Researcher: The target is Immunity protein 22 from Bacteroidota, or possibly one domain of it, and the binder is a 94-residue minibinder.

Target sequence: MKTLYKSNRKFRIWAYMVSHSSLILRSEMKYPDQDDYAESISSNIDIEFWAVSYINLPSDLLGINIREITSEALPKEINKDLLIFDMRIFELKSDESKYYVIAGGILIGENKWINQDRIFNYDSNLKHDKILFQS

Starting binder: GMSVAELIEFYGKQLDELLAEFEERFKEAQTVDEAKALSSEYINKLEKVFDEFSDAAHKVDDPDFAKLYLKFNLIYQKHRMPIMNELNEFKEAQ

Co-folded model of the target and the binder:
């Protein structure tokens, strides 16, 4: 099982939209006038999951290591009936703990949006500056 | 009345047709503004199909509603992703 994405940044649950079953985790950018600013945090990083059927996450994650796992690696207490329609299992490791999202896909992007995201008012102008990973 | 499974088939075909139409028209885009406008047009059309499915499906008393609604979400998102990818690739090629 390969690591899809790894970051030392802090991520928060940013948005969840019921009608489209979409989840965004965001690591917010800092601005130059903030005390802990660095160029390495001059952009937001959004982790977007779509067609989500299961969420097991804390509200904040300090650091993140995401890999896609098989159903055999999924903890037994998680209902495997959630794996219908070729749903995929994303394991998120943070601070020695493992968390899980079951979803149809994932997209990870960088942007400089202020209080905006791609799950409420999508249009062709609201796009990531760079796609870090997508599948 | 249609079952939710039949609604998925009906509206899924509309999503297929819209994406095929988008692909043909996108070949003719020559500027970033044209590509952006076309992508926005088809994202809006896909969203309208999703809304129509949602409205129709919520009227059906189906014991499998939650699973089938999620299935359509998956189908819908898989149609939306190519439109965004092609726009991004067009912009990178300029």

Where do they meet?

Modeller: The binder's second and third helices lie against target strands and loops, a site that includes His20, Trp50, Phe85 and Lys127. All structures and outcomes here come from computation, not from experimental measurement. Each step is compared with the best design so far.

Researcher: Is K71A a neutral change as far as binding goes?

Modeller: No, it's predicted to be detrimental. The binder's Lys71, in helix 3, rests against the target's Phe85, and the alanine variant has no reliable pose. Lysine's long hydrocarbon stem probably covers that ring in a way a methyl group cannot. Lys71 stays.

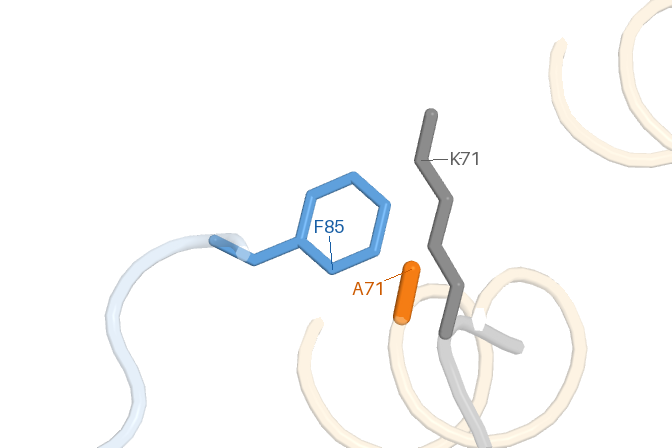
K71A is shown beside target Phe85, with the old side chain gray, the new one orange and target residues blue. These views use one predicted model apiece and draw its polar contacts as dashes; the text follows the consensus of the predictions, so the two can differ.

Researcher: In which direction does F50W/L74Y push binding?

Modeller: Downward, in the prediction, so neither is kept. Binder Phe50 in helix 2 meets target Ser19 and His20, while Leu74 in helix 3 meets target Trp50, Ala51 and Phe85. Both replacements add bulk and may crowd the interface, but the variant's placement is uncertain and neither can be blamed alone.

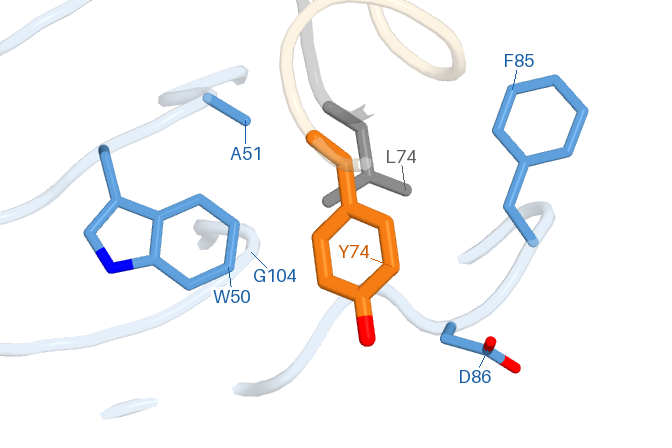
L74Y is shown with target Trp50, Ala51, Phe85 and Gly104.

Researcher: Should I prioritize Q77H when choosing which binders to make?

Modeller: Yes, predicted binding rises, and this becomes the best design so far. Glutamine and histidine at this helix 3 position both lie against target Trp50, though a flat ring may suit the indole better. Elsewhere, binder Ser40 gains a hydrogen bond to target Lys127, binder Asn88 reaches target Ile131, and binder Lys91 no longer sits near the like charge of Lys127. Binder Leu70 and Leu74 lose contact with target Ser53 and Phe85, respectively.

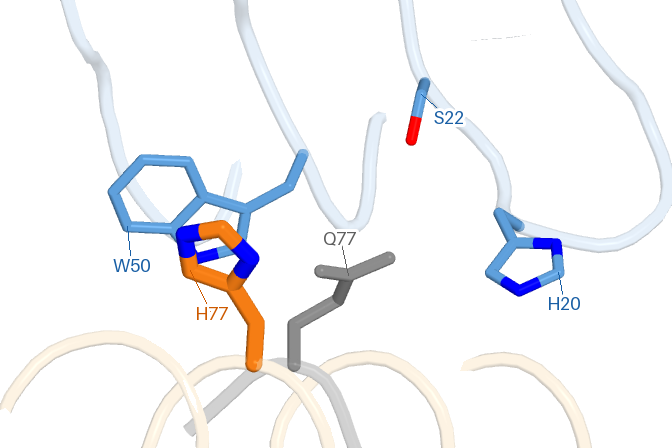
Q77H is shown with target His20, Ser22 and Trp50.

Researcher: Does K67R reduce the binder's affinity for the target?

Modeller: No, predicted affinity is about the same. Either side chain extends from helix 3 across target Ile84 and Phe85, suggesting that their long stems serve equally well. Lys67 stays.

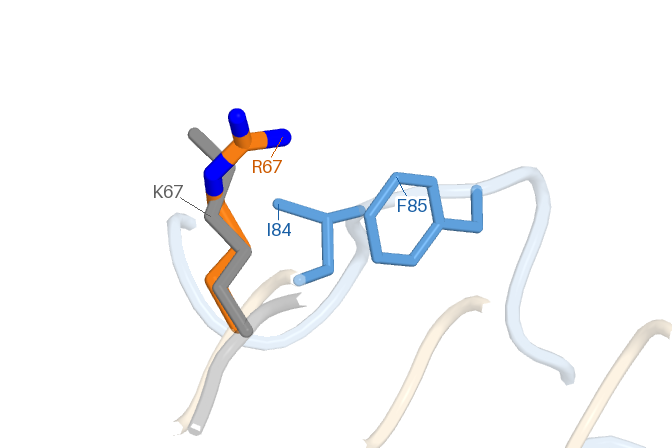
K67R is shown with target Ile84 and Phe85.

Researcher: Can you tell me whether E47W damages the interface?

Modeller: Yes, binding is expected to suffer badly. Glu47 in helix 2 hydrogen-bonds to target His20, whereas tryptophan leaves the binder without a dependable pose. A bulky indole probably cannot stand in for that carboxylate, so Glu47 remains.

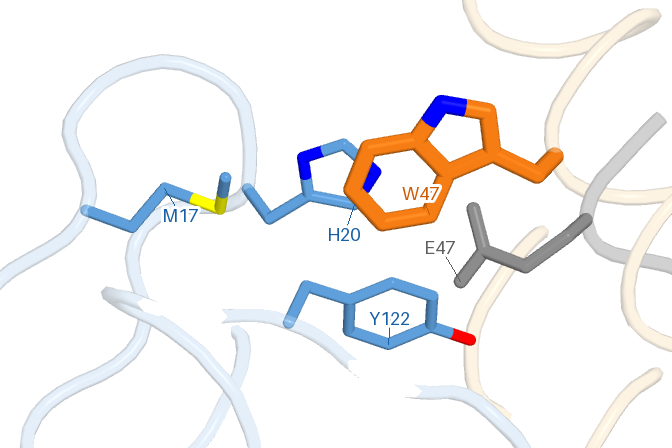
E47W is shown with target Met17, His20 and Tyr122.

Researcher: Is S40H/F50T neutral for binding?

Modeller: No, it's predicted to be highly detrimental and is dropped. In helix 2, it enlarges the serine bonded to target Lys127 and removes the ring lying against target Ser19 and His20. Either change could matter, and there is no trustworthy pose to distinguish them.

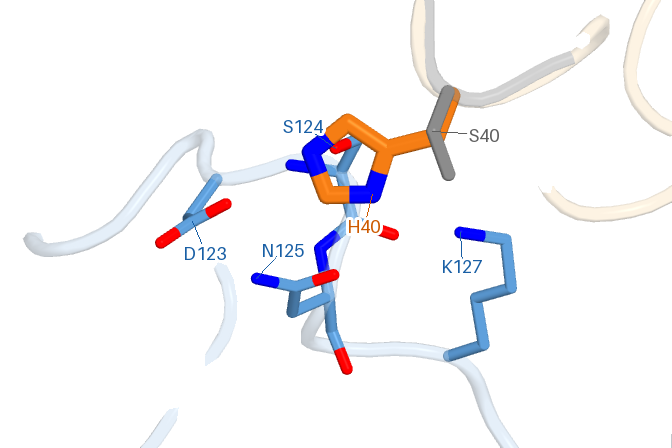
S40H, with the variant laid onto the earlier design's pose, is shown with target Asp123, Ser124, Asn125 and Lys127.

Researcher: Which way does S40A/L74A push binding?

Modeller: Steeply downward, as modelled, so both are left behind. Binder Ser40 loses the hydroxyl available to target Lys127, and binder Leu74 loses the hydrophobic branch that now covers target Ala51 and Gly104. Both losses are plausible causes, but the new contacts are uncertain.

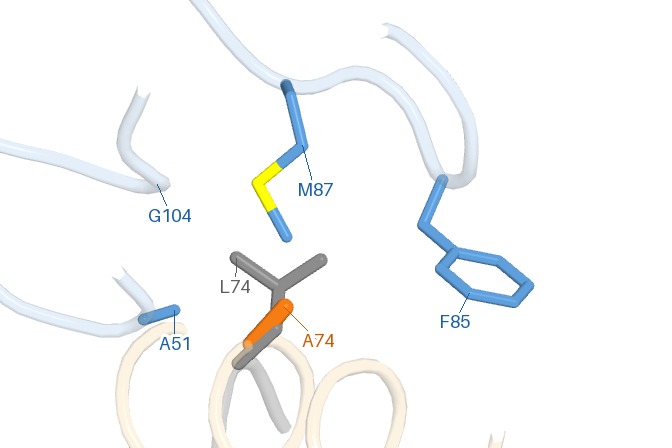
L74A is shown with target Ala51, Phe85, Met87 and Gly104.

Researcher: Should I prioritize N85G/K91R?

Modeller: Yes, computed binding rises, and both join Q77H in the best design so far. Near the end of helix 3, Lys91 only grazes target His128 and Asp129, whereas arginine hydrogen-bonds to the His128 backbone. Glycine gives up binder Asn85's bond to target Gln134, while binder Glu47 gains one to target Tyr122. Arginine's reach may outweigh the loss, but this step doesn't separate the replacements.

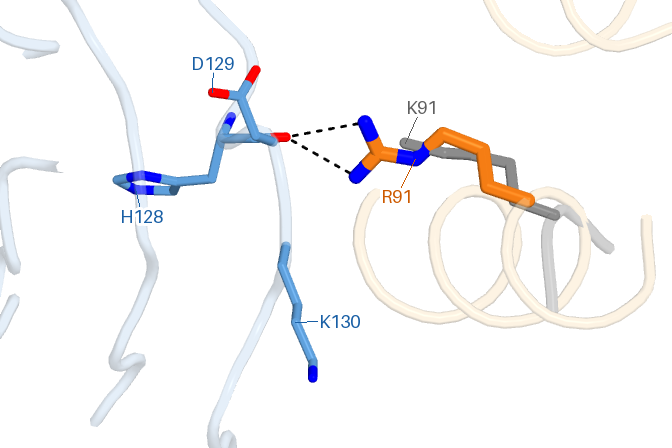
K91R is shown with target His128, Asp129 and Lys130.

Researcher: Does L70K/N88S reduce affinity?

Modeller: Yes, predicted affinity falls sharply, and neither is kept. In helix 3, Leu70 covers target Ala51 and Met87, but lysine meets Ser53 instead. Serine at binder position 88 hardly reaches target Ile131, which asparagine rests against. Binder Asn73 and His77 also lose hydrogen bonds to the target backbone at Ser19 and His20. A charge on a hydrophobic patch and a shortened side chain may both contribute.

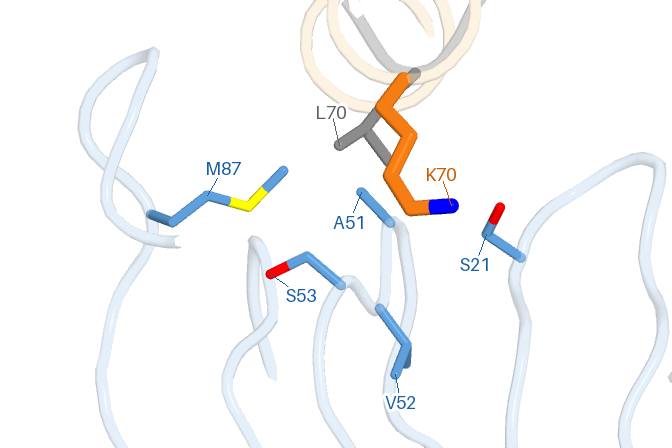
L70K is shown with target Ala51, Ser53 and Met87.

Researcher: Would N44Q/E47D damage the interface?

Modeller: Yes, modelled binding suffers greatly, so the pair is dropped. In helix 2, position 44 only brushes target Ser124 either way. Binder Glu47 bonds to target His20 and Tyr122, but aspartate keeps only Tyr122. Binder Ser40, Ile43 and Phe50 also lose contacts with target Lys127, Ser124 and Ser19, respectively. Aspartate may be too short, although its effect isn't isolated.

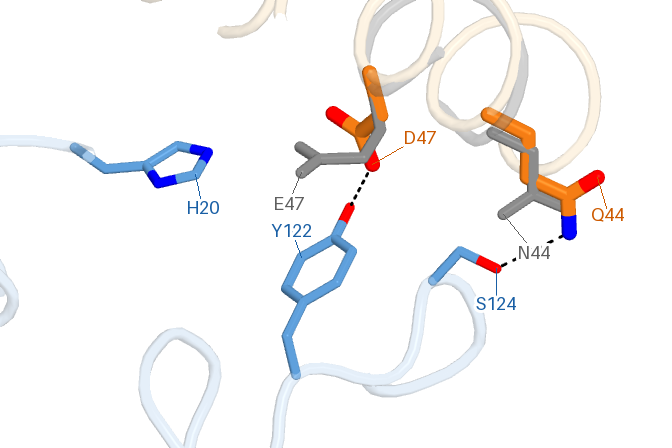
N44Q/E47D is shown with target His20, Tyr122 and Ser124.

Researcher: Is E47R/M84R a neutral change?

Modeller: No, it's computed to be very detrimental and is set aside. It reverses the charge of the binder's partner for target His20 and Tyr122. It also puts a positive charge in helix 3 where Met84 skims target Arg118, Lys127 and Gln134. Lost bonds and repulsion are both plausible, but no clear pose emerges.

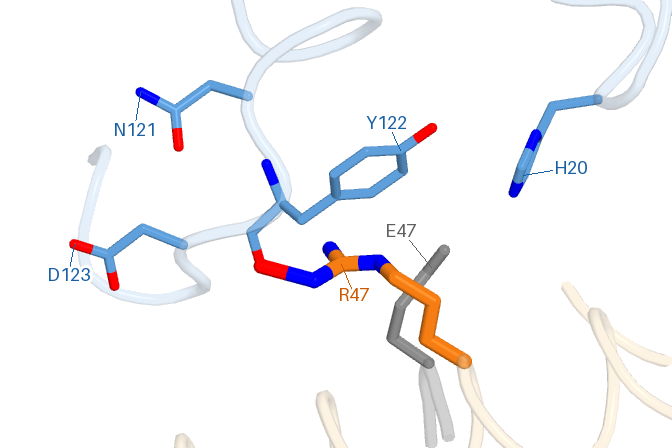
E47R is shown with target His20, Asn121, Tyr122 and Asp123.

Researcher: In which direction does L87Y push binding?

Modeller: Nowhere much; predicted binding stays put, and Leu87 remains. Leucine and tyrosine at this helix 3 position both lie along target Lys127. Binder Ser40 loses its bond to that lysine, with no evident net cost.

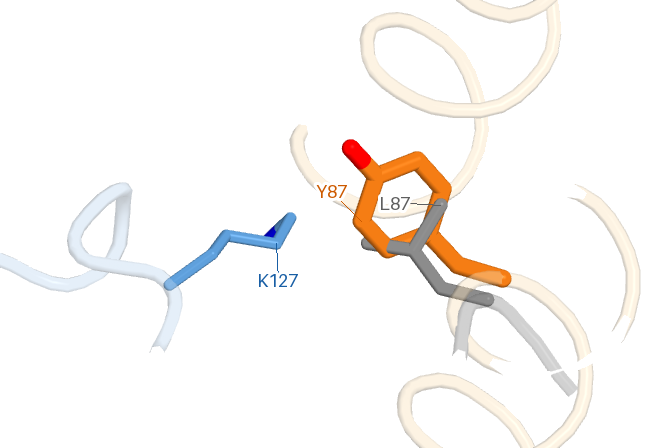
L87Y is shown with target Lys127.

Researcher: Does I43E deserve priority?

Modeller: Yes, predicted binding rises greatly, and it enters the best design so far. Ile43 in helix 2 rests against target Ser124, whereas glutamate forms salt bridges with target Arg118 and Lys127 and a hydrogen bond to Tyr122. Matching that positive patch probably explains the gain. Binder Glu47 gives up its own bond to Tyr122, while binder Ser40 bonds to the backbone of target Ser124 and binder Met84 reaches target Leu107.

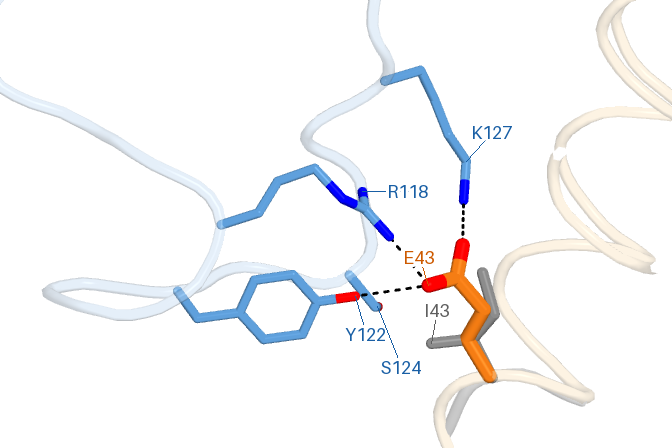
I43E is shown with target Arg118, Tyr122, Ser124 and Lys127.

Researcher: Does L87F lower affinity?

Modeller: No, it leaves computed affinity about as it is. Phenylalanine lies against target Lys127 just as leucine does, so a ring seems to offer no advantage. Binder Met84 gains contact with target Arg118, and binder Arg91 bonds to the backbone of target Asp129, without a clear benefit. Leu87 stays.

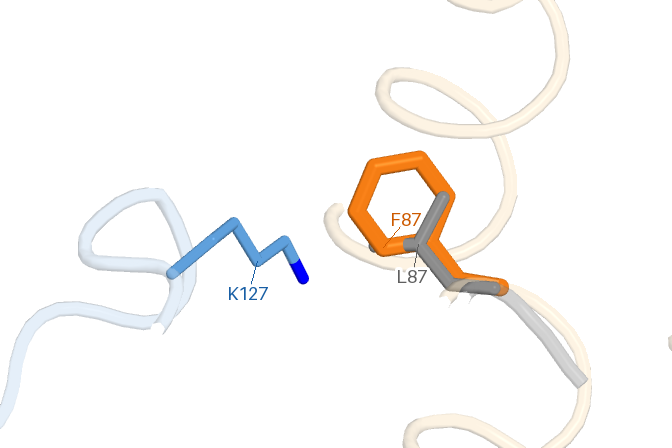
L87F is shown with target Lys127.

Researcher: Can you tell me whether R91A/E92Q harms the interface?

Modeller: Yes, binding is expected to suffer, so neither is kept. At the end of helix 3, Arg91 bonds to the backbone of target His128, and Glu92 lightly touches target Lys130 and Ile131. Neither replacement holds a lasting contact, and binder Glu43 loses its bond to target Tyr122. Losing arginine seems the likelier cause, though that is an inference.

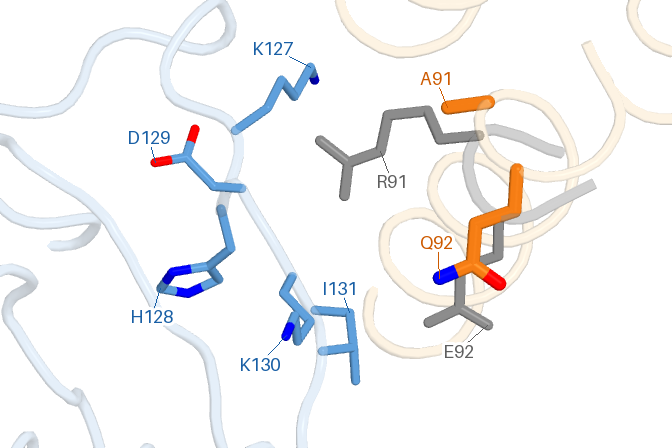
R91A/E92Q is shown with target His128, Asp129, Lys130 and Ile131.

Researcher: Is S40V/N73Y neutral as far as binding goes?

Modeller: No, it's predicted to be strongly detrimental and is dropped. Binder Ser40 now bonds to target Asn125, Lys127 and the Ser124 backbone. Asn73 in helix 3 bonds to the backbone of target Ser19 and lies against His20. Valine has no hydroxyl and tyrosine may be too large, but the variant cannot be placed reliably.

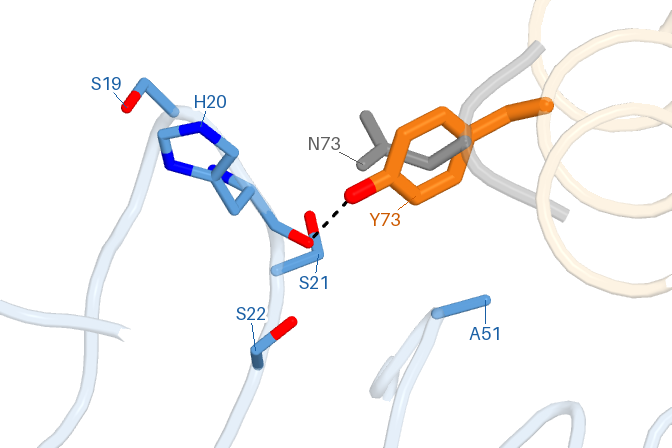
N73Y is shown with target Ser19, His20, Ser21 and Ser22.

Researcher: Which way does F50H/M84I move binding?

Modeller: Upward, in the prediction, and both are carried forward. Binder His50 keeps phenylalanine's contact with target His20 and adds a hydrogen bond to the Ser19 backbone. Binder Ile84 keeps methionine's contact with target Leu107 and adds Ile131. A polar ring by a loop and a branched hydrocarbon on a greasy patch could each help. Binder Asn73 also bonds to target Ser21, binder His77 meets target Ala51, and binder Arg80 forms a salt bridge with target Glu48, while binder Leu74 leaves target Gly104.

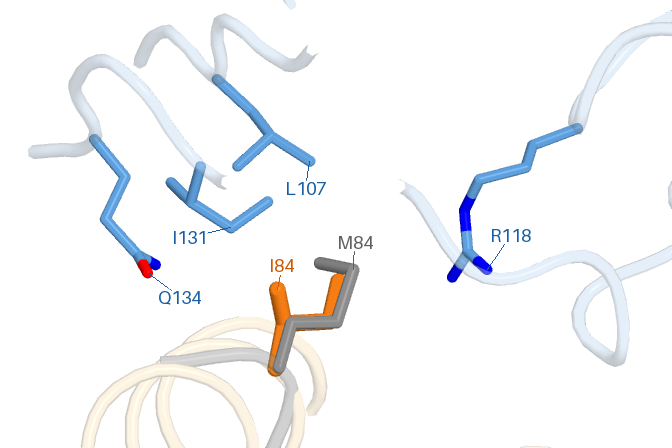
M84I is shown with target Leu107, Arg118, Ile131 and Gln134.

Researcher: Should I prioritize M81W?

Modeller: No, predicted binding falls, so Met81 stays. From helix 3, it covers target Trp50 and Leu107, and its backbone bonds to target Gln134. Tryptophan keeps these and spreads onto target Ile106, Gln134 and Ser135. However, binder Arg80 loses its salt bridge to target Glu48, and target Ile131 loses its packing with binder Ile84 and its backbone bond to binder Asn88. The larger ring may gain surface at its neighbours' expense.

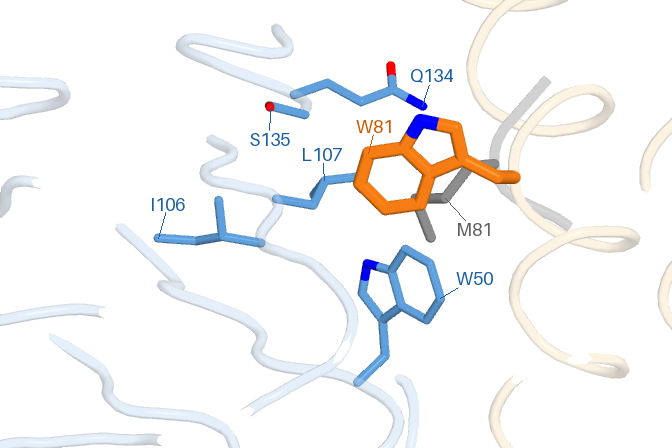
M81W is shown with target Trp50, Ile106, Leu107, Gln134 and Ser135.

Researcher: Which design ranks best overall?

Modeller: The one carrying I43E/F50H/Q77H/M84I/N85G/K91R, which has a confidently modelled interface and is predicted to bind far better than the start.

Its sequence: GMSVAELIEFYGKQLDELLAEFEERFKEAQTVDEAKALSSEYENKLEKVHDEFSDAAHKVDDPDFAKLYLKFNLIYHKHRMPIIGELNEFREAQ

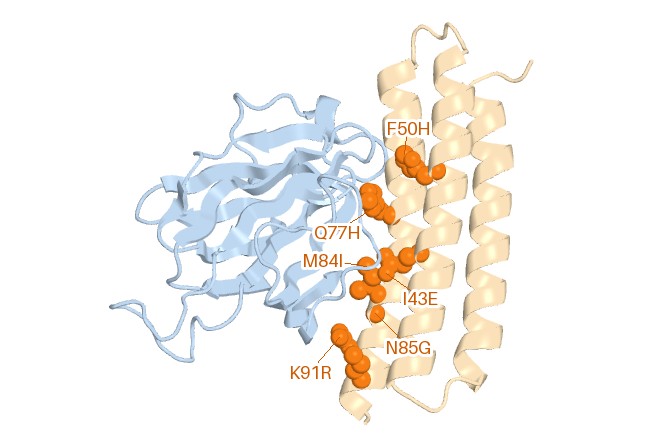
The whole final complex is shown with the target pale blue, the binder pale orange and side chains that differ from the start as orange spheres.

Researcher: What does this target want from a binder?

Modeller: Along binder helix 2, the predictions favor polar partners: Glu43 for target Arg118 and Lys127, Glu47 for target His20, and, with evidence only from paired replacements, Ser40 for Lys127 and His50 for the target's Ser19 backbone.

Along helix 3, they favor moderately sized hydrophobic side chains, with Leu70 and Leu74 over target Ala51 and Met87, and Met81 and Ile84 around target Leu107. Long stems at binder positions 67 and 71 cover target Phe85, and binder His77 suits target Trp50. Binder Asn73, Asn88 and Arg91 supply hydrogen bonds to the target backbone, while binder Arg80 pairs with target Glu48.

Binder position 67 tolerates arginine and position 87 an aromatic ring, without predicted gain. The predictions argue against trimming Lys71 or placing tryptophan at 47 or 81. Less directly, they disfavor shortening Glu47, resizing positions 40, 73 or 74, and adding positive charge at 47, 70 or 84.